The target is the N-terminal RCK domain of TrkA, a Trk system potassium uptake protein from Halomonas elongata: FRRVVIVGGGNIGERLAEHLEHSHQVKIVEHNLERCTQLSERLDRTVVLHGSATSKRLLEEENIEDCDIFCALTNDDEVNIMSSMLAKRMGAKKVLTLINNAAYVDLVQGGEIDIAI

The starting binder is a nanobody of 124 residues: EVQLVESGGGLVQPGGSLRLSCAASGFKIGILAMGWFRQAPGQEREFVALISSDGGSTDYSDSAKGRFTISRDNAKNTVYLQMNSLKPEDTGVYFCAAILSSLWNRDSDNYLYWGQGTQVTVSS

Here is the predicted structure of the unmutated complex.
Amino acid sequence: FRRVVIVGGGNIGERLAEHLEHSHQVKIVEHNLERCTQLSERLDRTVVLHGSATSKRLLEEENIEDCDIFCALTNDDEVNIMSSMLAKRMGAKKVLTLINNAAYVDLVQGGEIDIAI
Amino acid sequence: EVQLVESGGGLVQPGGSLRLSCAASGFKIGILAMGWFRQAPGQEREFVALISSDGGSTDYSDSAKGRFTISRDNAKNTVYLQMNSLKPEDTGVYFCAAILSSLWNRDSDNYLYWGQGTQVTVSS
Repeated sequence: FRRVVIVGGGNIGERLAEHLEHSHQVKIVEHNLERCTQLSERLDRTVVLHGSATSKRLLEEENIEDCDIFCALTNDDEVNIMSSMLAKRMGAKKVLTLINNAAYVDLVQGGEIDIAI
Repeated sequence: EVQLVESGGGLVQPGGSLRLSCAASGFKIGILAMGWFRQAPGQEREFVALISSDGGSTDYSDSAKGRFTISRDNAKNTVYLQMNSLKPEDTGVYFCAAILSSLWNRDSDNYLYWGQGTQVTVSS
């Protein structure tokens, strides 16, 4: 598994990219432009993409079907679920989804997405 | 396992009424918006009605407005469609579907889970 896409450039996403960027091809999708700039300054090899992870067009442009691991790690559970479902439908090999509200866990476990809590 | 199971369909004369139920299992519907679609033979799935997670907002297709009422009972994990003044053009398979509240939409492609459907036939 060499290609990793991370949704969400918050603390969890940045730390994961730091651990992986020297051994994997890492991309972060972040919707906030100022945060994208900070991430680009702080990360070495990670590609920082400005855009919406629920944009089907963005995910198609980034060839998600070739993605080995897709990690949805924002603080918005519905963004995480939706982006994960899109990535899965597009052919991402493995999808990990952060769920903060336990009420969503049963929904996601029935739907073919791997959950990270 | 997430399942949506529709019931209450059947044969009814024009002008009659039916009440459809959609029982959900494997998750709590209280976090989701829920909708009804229908499909006549040889046609695409058509939006009928949509209700917010707390029941406070609803949306109806033009053909359903004034005749159909979507409702939900989150304690029973069930969604309903009361159909009155039925017409032959209401004939079709009716599907219950679940959608994330932030994606509130009539487009069937935005729905996460679907039931198997219940047949409604309106004929003399």

The site is largely helical. The binder's CDR3 rests Leu100, Leu103 and Leu112 on a stretch bearing target Glu78, Ile81, Met82 and Met85, while its Ser102 hydrogen bonds to Glu78. Nearby, binder Phe27 and Leu32 of CDR1 join Tyr113 of CDR3 around target Leu107. Numbering is sequential along each chain and follows no antibody scheme. All structures and outcomes here are computational estimates, and none has been measured.

The first candidate, Gly30Ser, is predicted to be deleterious. Neither residue at this CDR1 position makes a lasting contact with the target, and the only gain is packing of binder Ser102 on target Glu78, so the contacts do not explain the result. The loop may need glycine's backbone freedom.

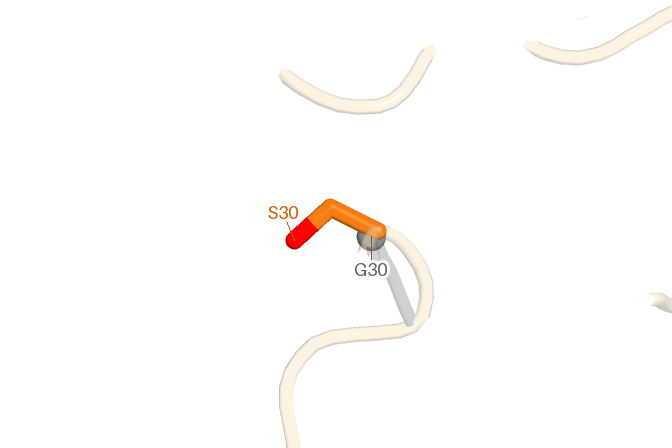
Gly30Ser, with the old residue gray and the new orange; target residues, blue in close-ups, are too distant to be drawn here. Throughout, dashed lines are the polar contacts of just the one model drawn; the text follows the consensus of the predictions, so the two can differ.

Tyr113His is predicted to be slightly beneficial and becomes the running best. Histidine keeps the hydrogen bond to the backbone of target Leu107 but gives up tyrosine's packing on Leu107 and Gly111. Elsewhere, the backbone of binder Asp109 gains a hydrogen bond to target Arg89, which may offset that loss.

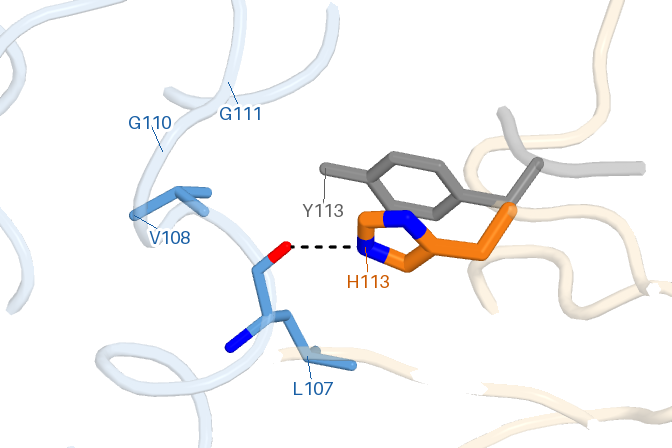
Tyr113His beside target Leu107, Val108, Gly110 and Gly111.

For Ile31Val + Leu100His, the prediction is strongly deleterious. In the running best, binder Ile31 lies against target Ala103 and Tyr104, and binder Leu100 against Glu78, Ile81 and Tyr104. The mutant cannot be placed reliably on the target. A shorter side chain at 31 or a polar ring at 100 could each spoil this mostly nonpolar fit.

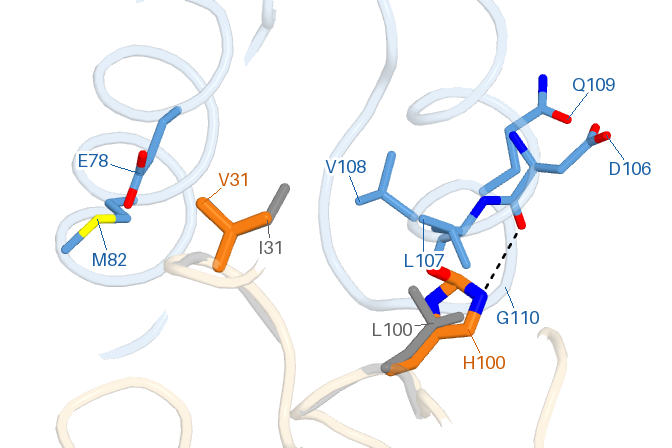
Ile31Val + Leu100His, with the old binder laid onto the new pose, near target Glu78, Met82 and Asp106 through Gly110.

Phe27Met is predicted to be strongly deleterious. The CDR1 phenylalanine lies against target Asp106 and Leu107, and with methionine no trustworthy binding mode emerges. Both side chains are hydrophobic, so the flat, rigid shape of the ring is probably what matters.

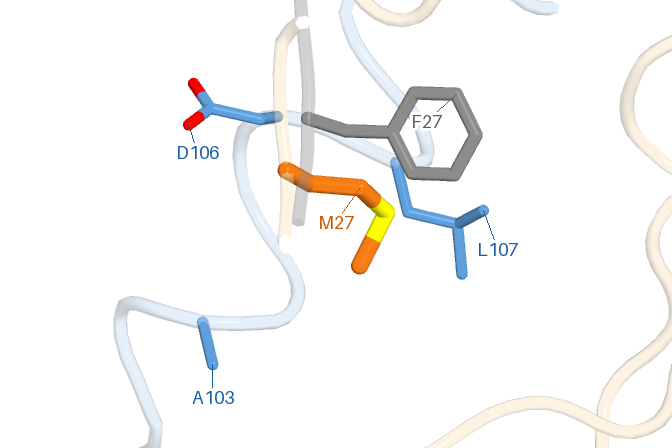
Phe27Met with target Ala103, Asp106 and Leu107.

Gly26His + Ser101Tyr has a deleterious predicted effect. Binder position 26 still only grazes target Asp106, and position 101 keeps its backbone hydrogen bond to target Glu78. Binder Leu103 reaches target Thr54, binder Asp109 forms a salt bridge with target Lys56, and the backbone bond to target Arg89 passes from binder Asp109 to Tyr111. These changes offer no clear reason for the decline, although neither larger side chain earns a new contact itself.

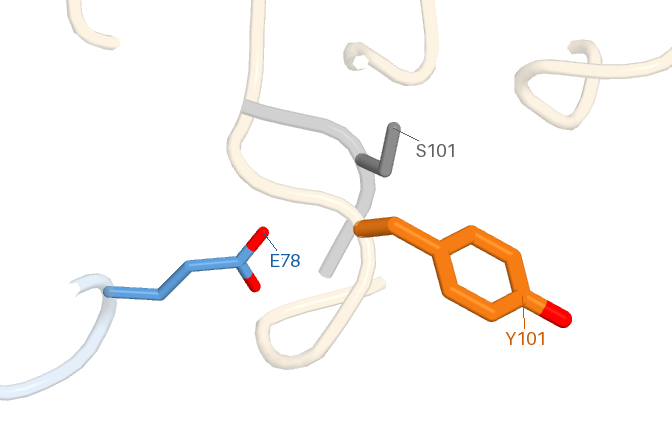
Ser101Tyr beside target Glu78.

The candidate Ser101Asn + His113Ile is predicted to be strongly deleterious. Beforehand, the backbone of binder Ser101 bonds to target Glu78, and binder His113 bonds to the backbone of target Leu107. Afterwards, the complex is too uncertain to read. An isoleucine side chain cannot hydrogen bond, which is a plausible cause, but asparagine may share the blame.

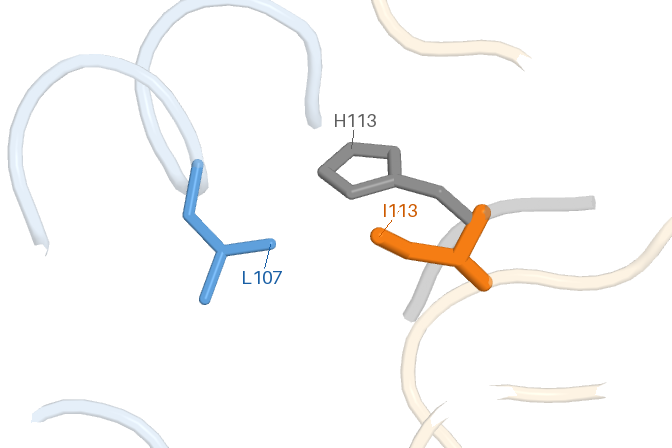
His113Ile beside target Leu107.

Leu103Phe + His113Tyr is predicted to be strongly beneficial, and both mutations pass into the running best. Where binder Leu103 touches only target Met82, phenylalanine spreads across Thr54, Glu78, Val79 and Met82. The restored Tyr113 packs against target Leu107 and Gly111 and hydrogen bonds to their backbones. Binder Val2, Asn110 and Tyr111 also gain contacts with target Gly110, Met82 and Arg89, respectively. This candidate differs from the starting nanobody only by Leu103Phe, so its advantage over the start belongs to that mutation, presumably because the broad ring covers surface that leucine leaves open.

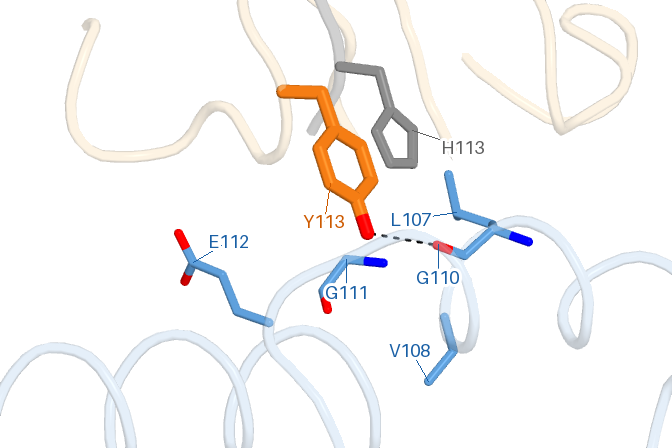
His113Tyr with target Leu107, Val108, Gly110, Gly111 and Glu112.

With Asn105Thr + Asn110Tyr, the predicted effect is beneficial, and the pair is carried forward. Binder position 105 has no stable partner before or after. At 110, asparagine touches only target Met82, whereas tyrosine lies against Lys56, Met82 and Leu86 and hydrogen bonds to the backbones of Thr54 and Lys56. Target Lys56 also gains a salt bridge with binder Asp107 and packing from Asp109, while binder Leu100 meets target Tyr104. Tyrosine seems the likelier contributor, since its ring suits nonpolar side chains and its hydroxyl suits exposed backbone, but the mutations are not separated.

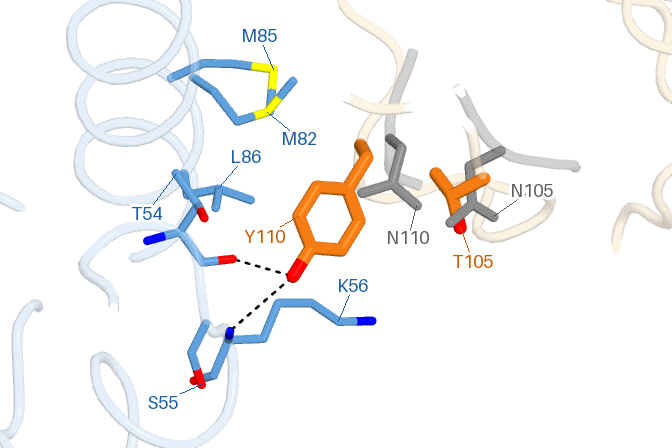
Asn105Thr + Asn110Tyr with target Thr54, Ser55, Lys56, Met82, Met85 and Leu86.

Leu32Val + Ser102Arg comes out slightly deleterious in the prediction. Valine preserves the contact with target Leu107. Arginine forms a salt bridge with target Asp76 and leans on Glu78, but loses serine's hydrogen bonds to Glu78, and binder Tyr113 lets go of target Gly111. The new charge pair apparently fails to repay these losses.

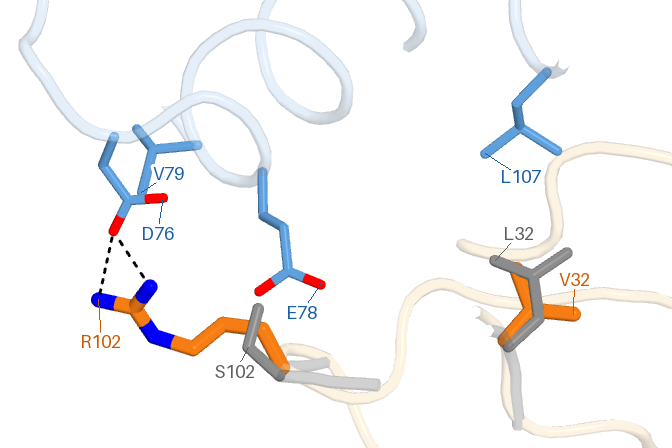
Leu32Val + Ser102Arg with target Asp76, Glu78, Val79 and Leu107.

Ser101Pro + Tyr110Phe is predicted to be neutral, so the running best stands. Binder position 101 merely brushes target Glu78 as either residue. Phe110 still packs against target Lys56 and Met82, although tyrosine's hydrogen bonds and its contact with Leu86 disappear, as does the packing of binder Asp109 on Lys56. Unless proline compensates, this suggests that the ring matters more than the hydroxyl.

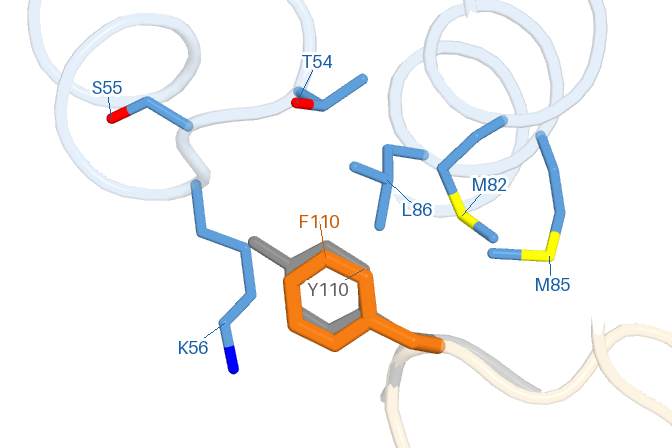
Tyr110Phe with target Thr54, Ser55, Lys56, Met82, Met85 and Leu86.

Leu32Phe + Ser102Glu draws a strongly deleterious prediction. Binder Leu32 ordinarily meets target Leu107 and binder Ser102 bonds to target Glu78, but this candidate finds no dependable placement. Glutamate may be repelled by target Glu78 and Asp76, and phenylalanine may crowd Leu107.

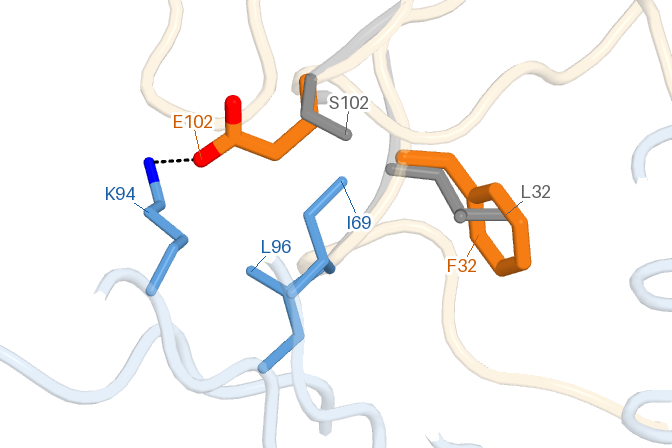
Leu32Phe + Ser102Glu, with the old binder laid onto the new pose and target Ile69, Lys94 and Leu96 drawn.

Trp104Tyr + Tyr110Asp is predicted to be strongly deleterious. Binder position 104 holds no persistent contact either way. Asp110 pairs with target Lys56 and touches Met82, but lacks tyrosine's bonds to the target backbone and its reach to Leu86. Despite some new contacts elsewhere, binder Asp107 loses its salt bridge to target Lys56, Leu100 its packing on target Tyr104, and Asp109 its backbone bond to target Arg89. The new salt bridge thus seems only to replace an existing one.

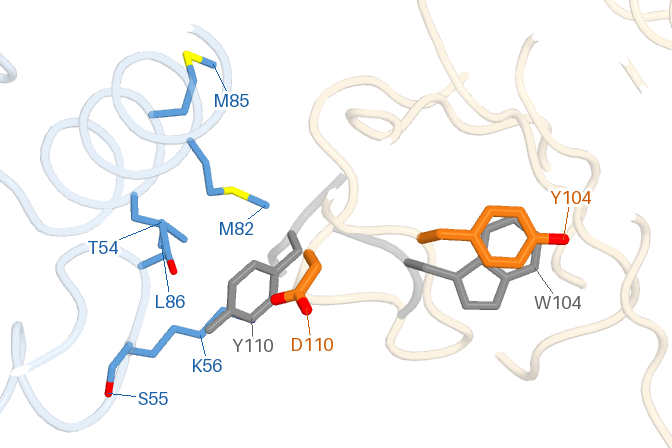
Trp104Tyr + Tyr110Asp with target Thr54, Ser55, Lys56, Met82, Met85 and Leu86.

Tyr110Asp alone is predicted to be deleterious. Here aspartate only skims target Met82 and Met85, forfeiting tyrosine's packing and hydrogen bonds. Binder Leu100, Phe103 and Asp107 lose their respective contacts with target Tyr104, Val79 and Lys56, and binder Glu1 approaches the like-charged target Glu112. A small anion appears to be a poor substitute for the ring. The milder outcome also implies that Trp104Tyr adds a cost in the double mutant, perhaps through the shape of the loop.

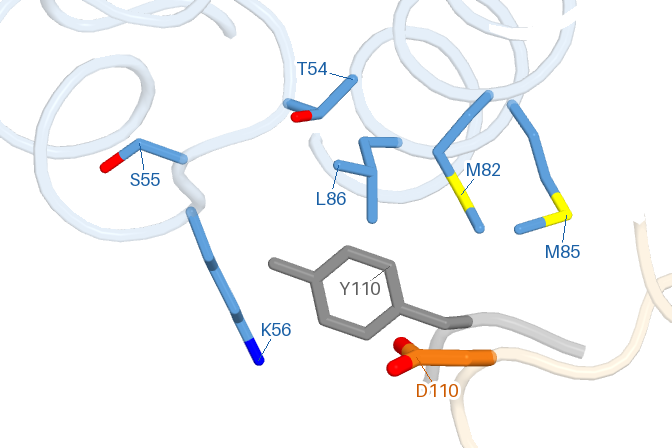
Tyr110Asp with target Thr54, Ser55, Lys56, Met82, Met85 and Leu86.

For Asp109His + Leu112Trp, the computed outcome is strongly deleterious. Histidine reduces the salt bridge with target Lys56 to a hydrogen bond. Tryptophan keeps target Met85 but trades Ile81 for Leu107, and binder Tyr113 loses its hold on target Gly111. The backbone bonds to target Arg89 survive, and the binder's N-terminus gains contacts with target Gln109. Lost charge, excess bulk or both may be responsible.

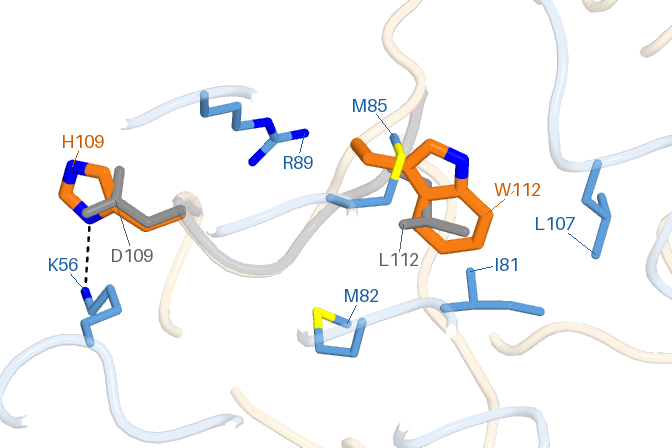
Asp109His + Leu112Trp with target Lys56, Ile81, Met82, Met85, Arg89 and Leu107.

The best design overall carries Leu103Phe + Asn105Thr + Asn110Tyr, with position 113 back at its original tyrosine. It is predicted to be far better than the start, and its interface is modelled with confidence: EVQLVESGGGLVQPGGSLRLSCAASGFKIGILAMGWFRQAPGQEREFVALISSDGGSTDYSDSAKGRFTISRDNAKNTVYLQMNSLKPEDTGVYFCAAILSSFWTRDSDYYLYWGQGTQVTVSS

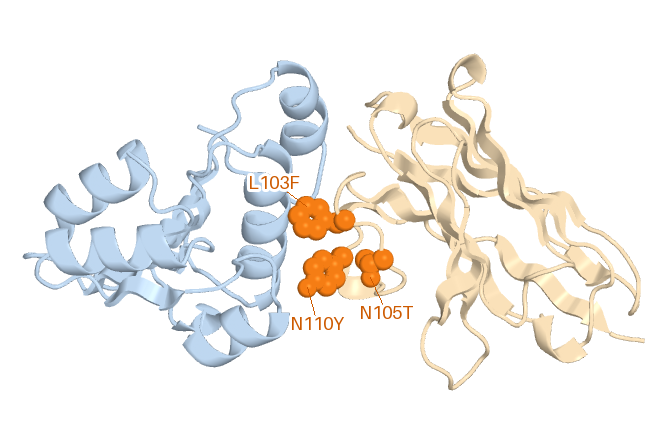
The final complex, with the target pale blue, the binder pale orange and side chains that differ from the start as orange spheres.

The predictions favor a binder that covers the target's nonpolar helical surface with CDR3. Aromatic rings suit binder positions 103 and 110, both against target Met82, and the hydroxyl at 110 appears dispensable. Binder leucines at 100 and 112 cover target Ile81 and its neighbors, while Phe27, Leu32 and a hydrogen-bonding ring at 113, tyrosine or histidine, surround target Leu107. Polar contacts complete the modelled interface: a small hydrogen-bond donor at 102 for target Glu78, aspartates at 107 and 109 for target Lys56, and CDR3 backbone for target Arg89.

The predictions disfavor methionine at binder position 27, serine at 30 and aspartate at 110. With less certainty, since the mutations come in pairs, they also argue against a polar ring at 100, a charge at 102, replacing Trp104 or Asp109, extra bulk at 32 or 112, and an aliphatic side chain at 113.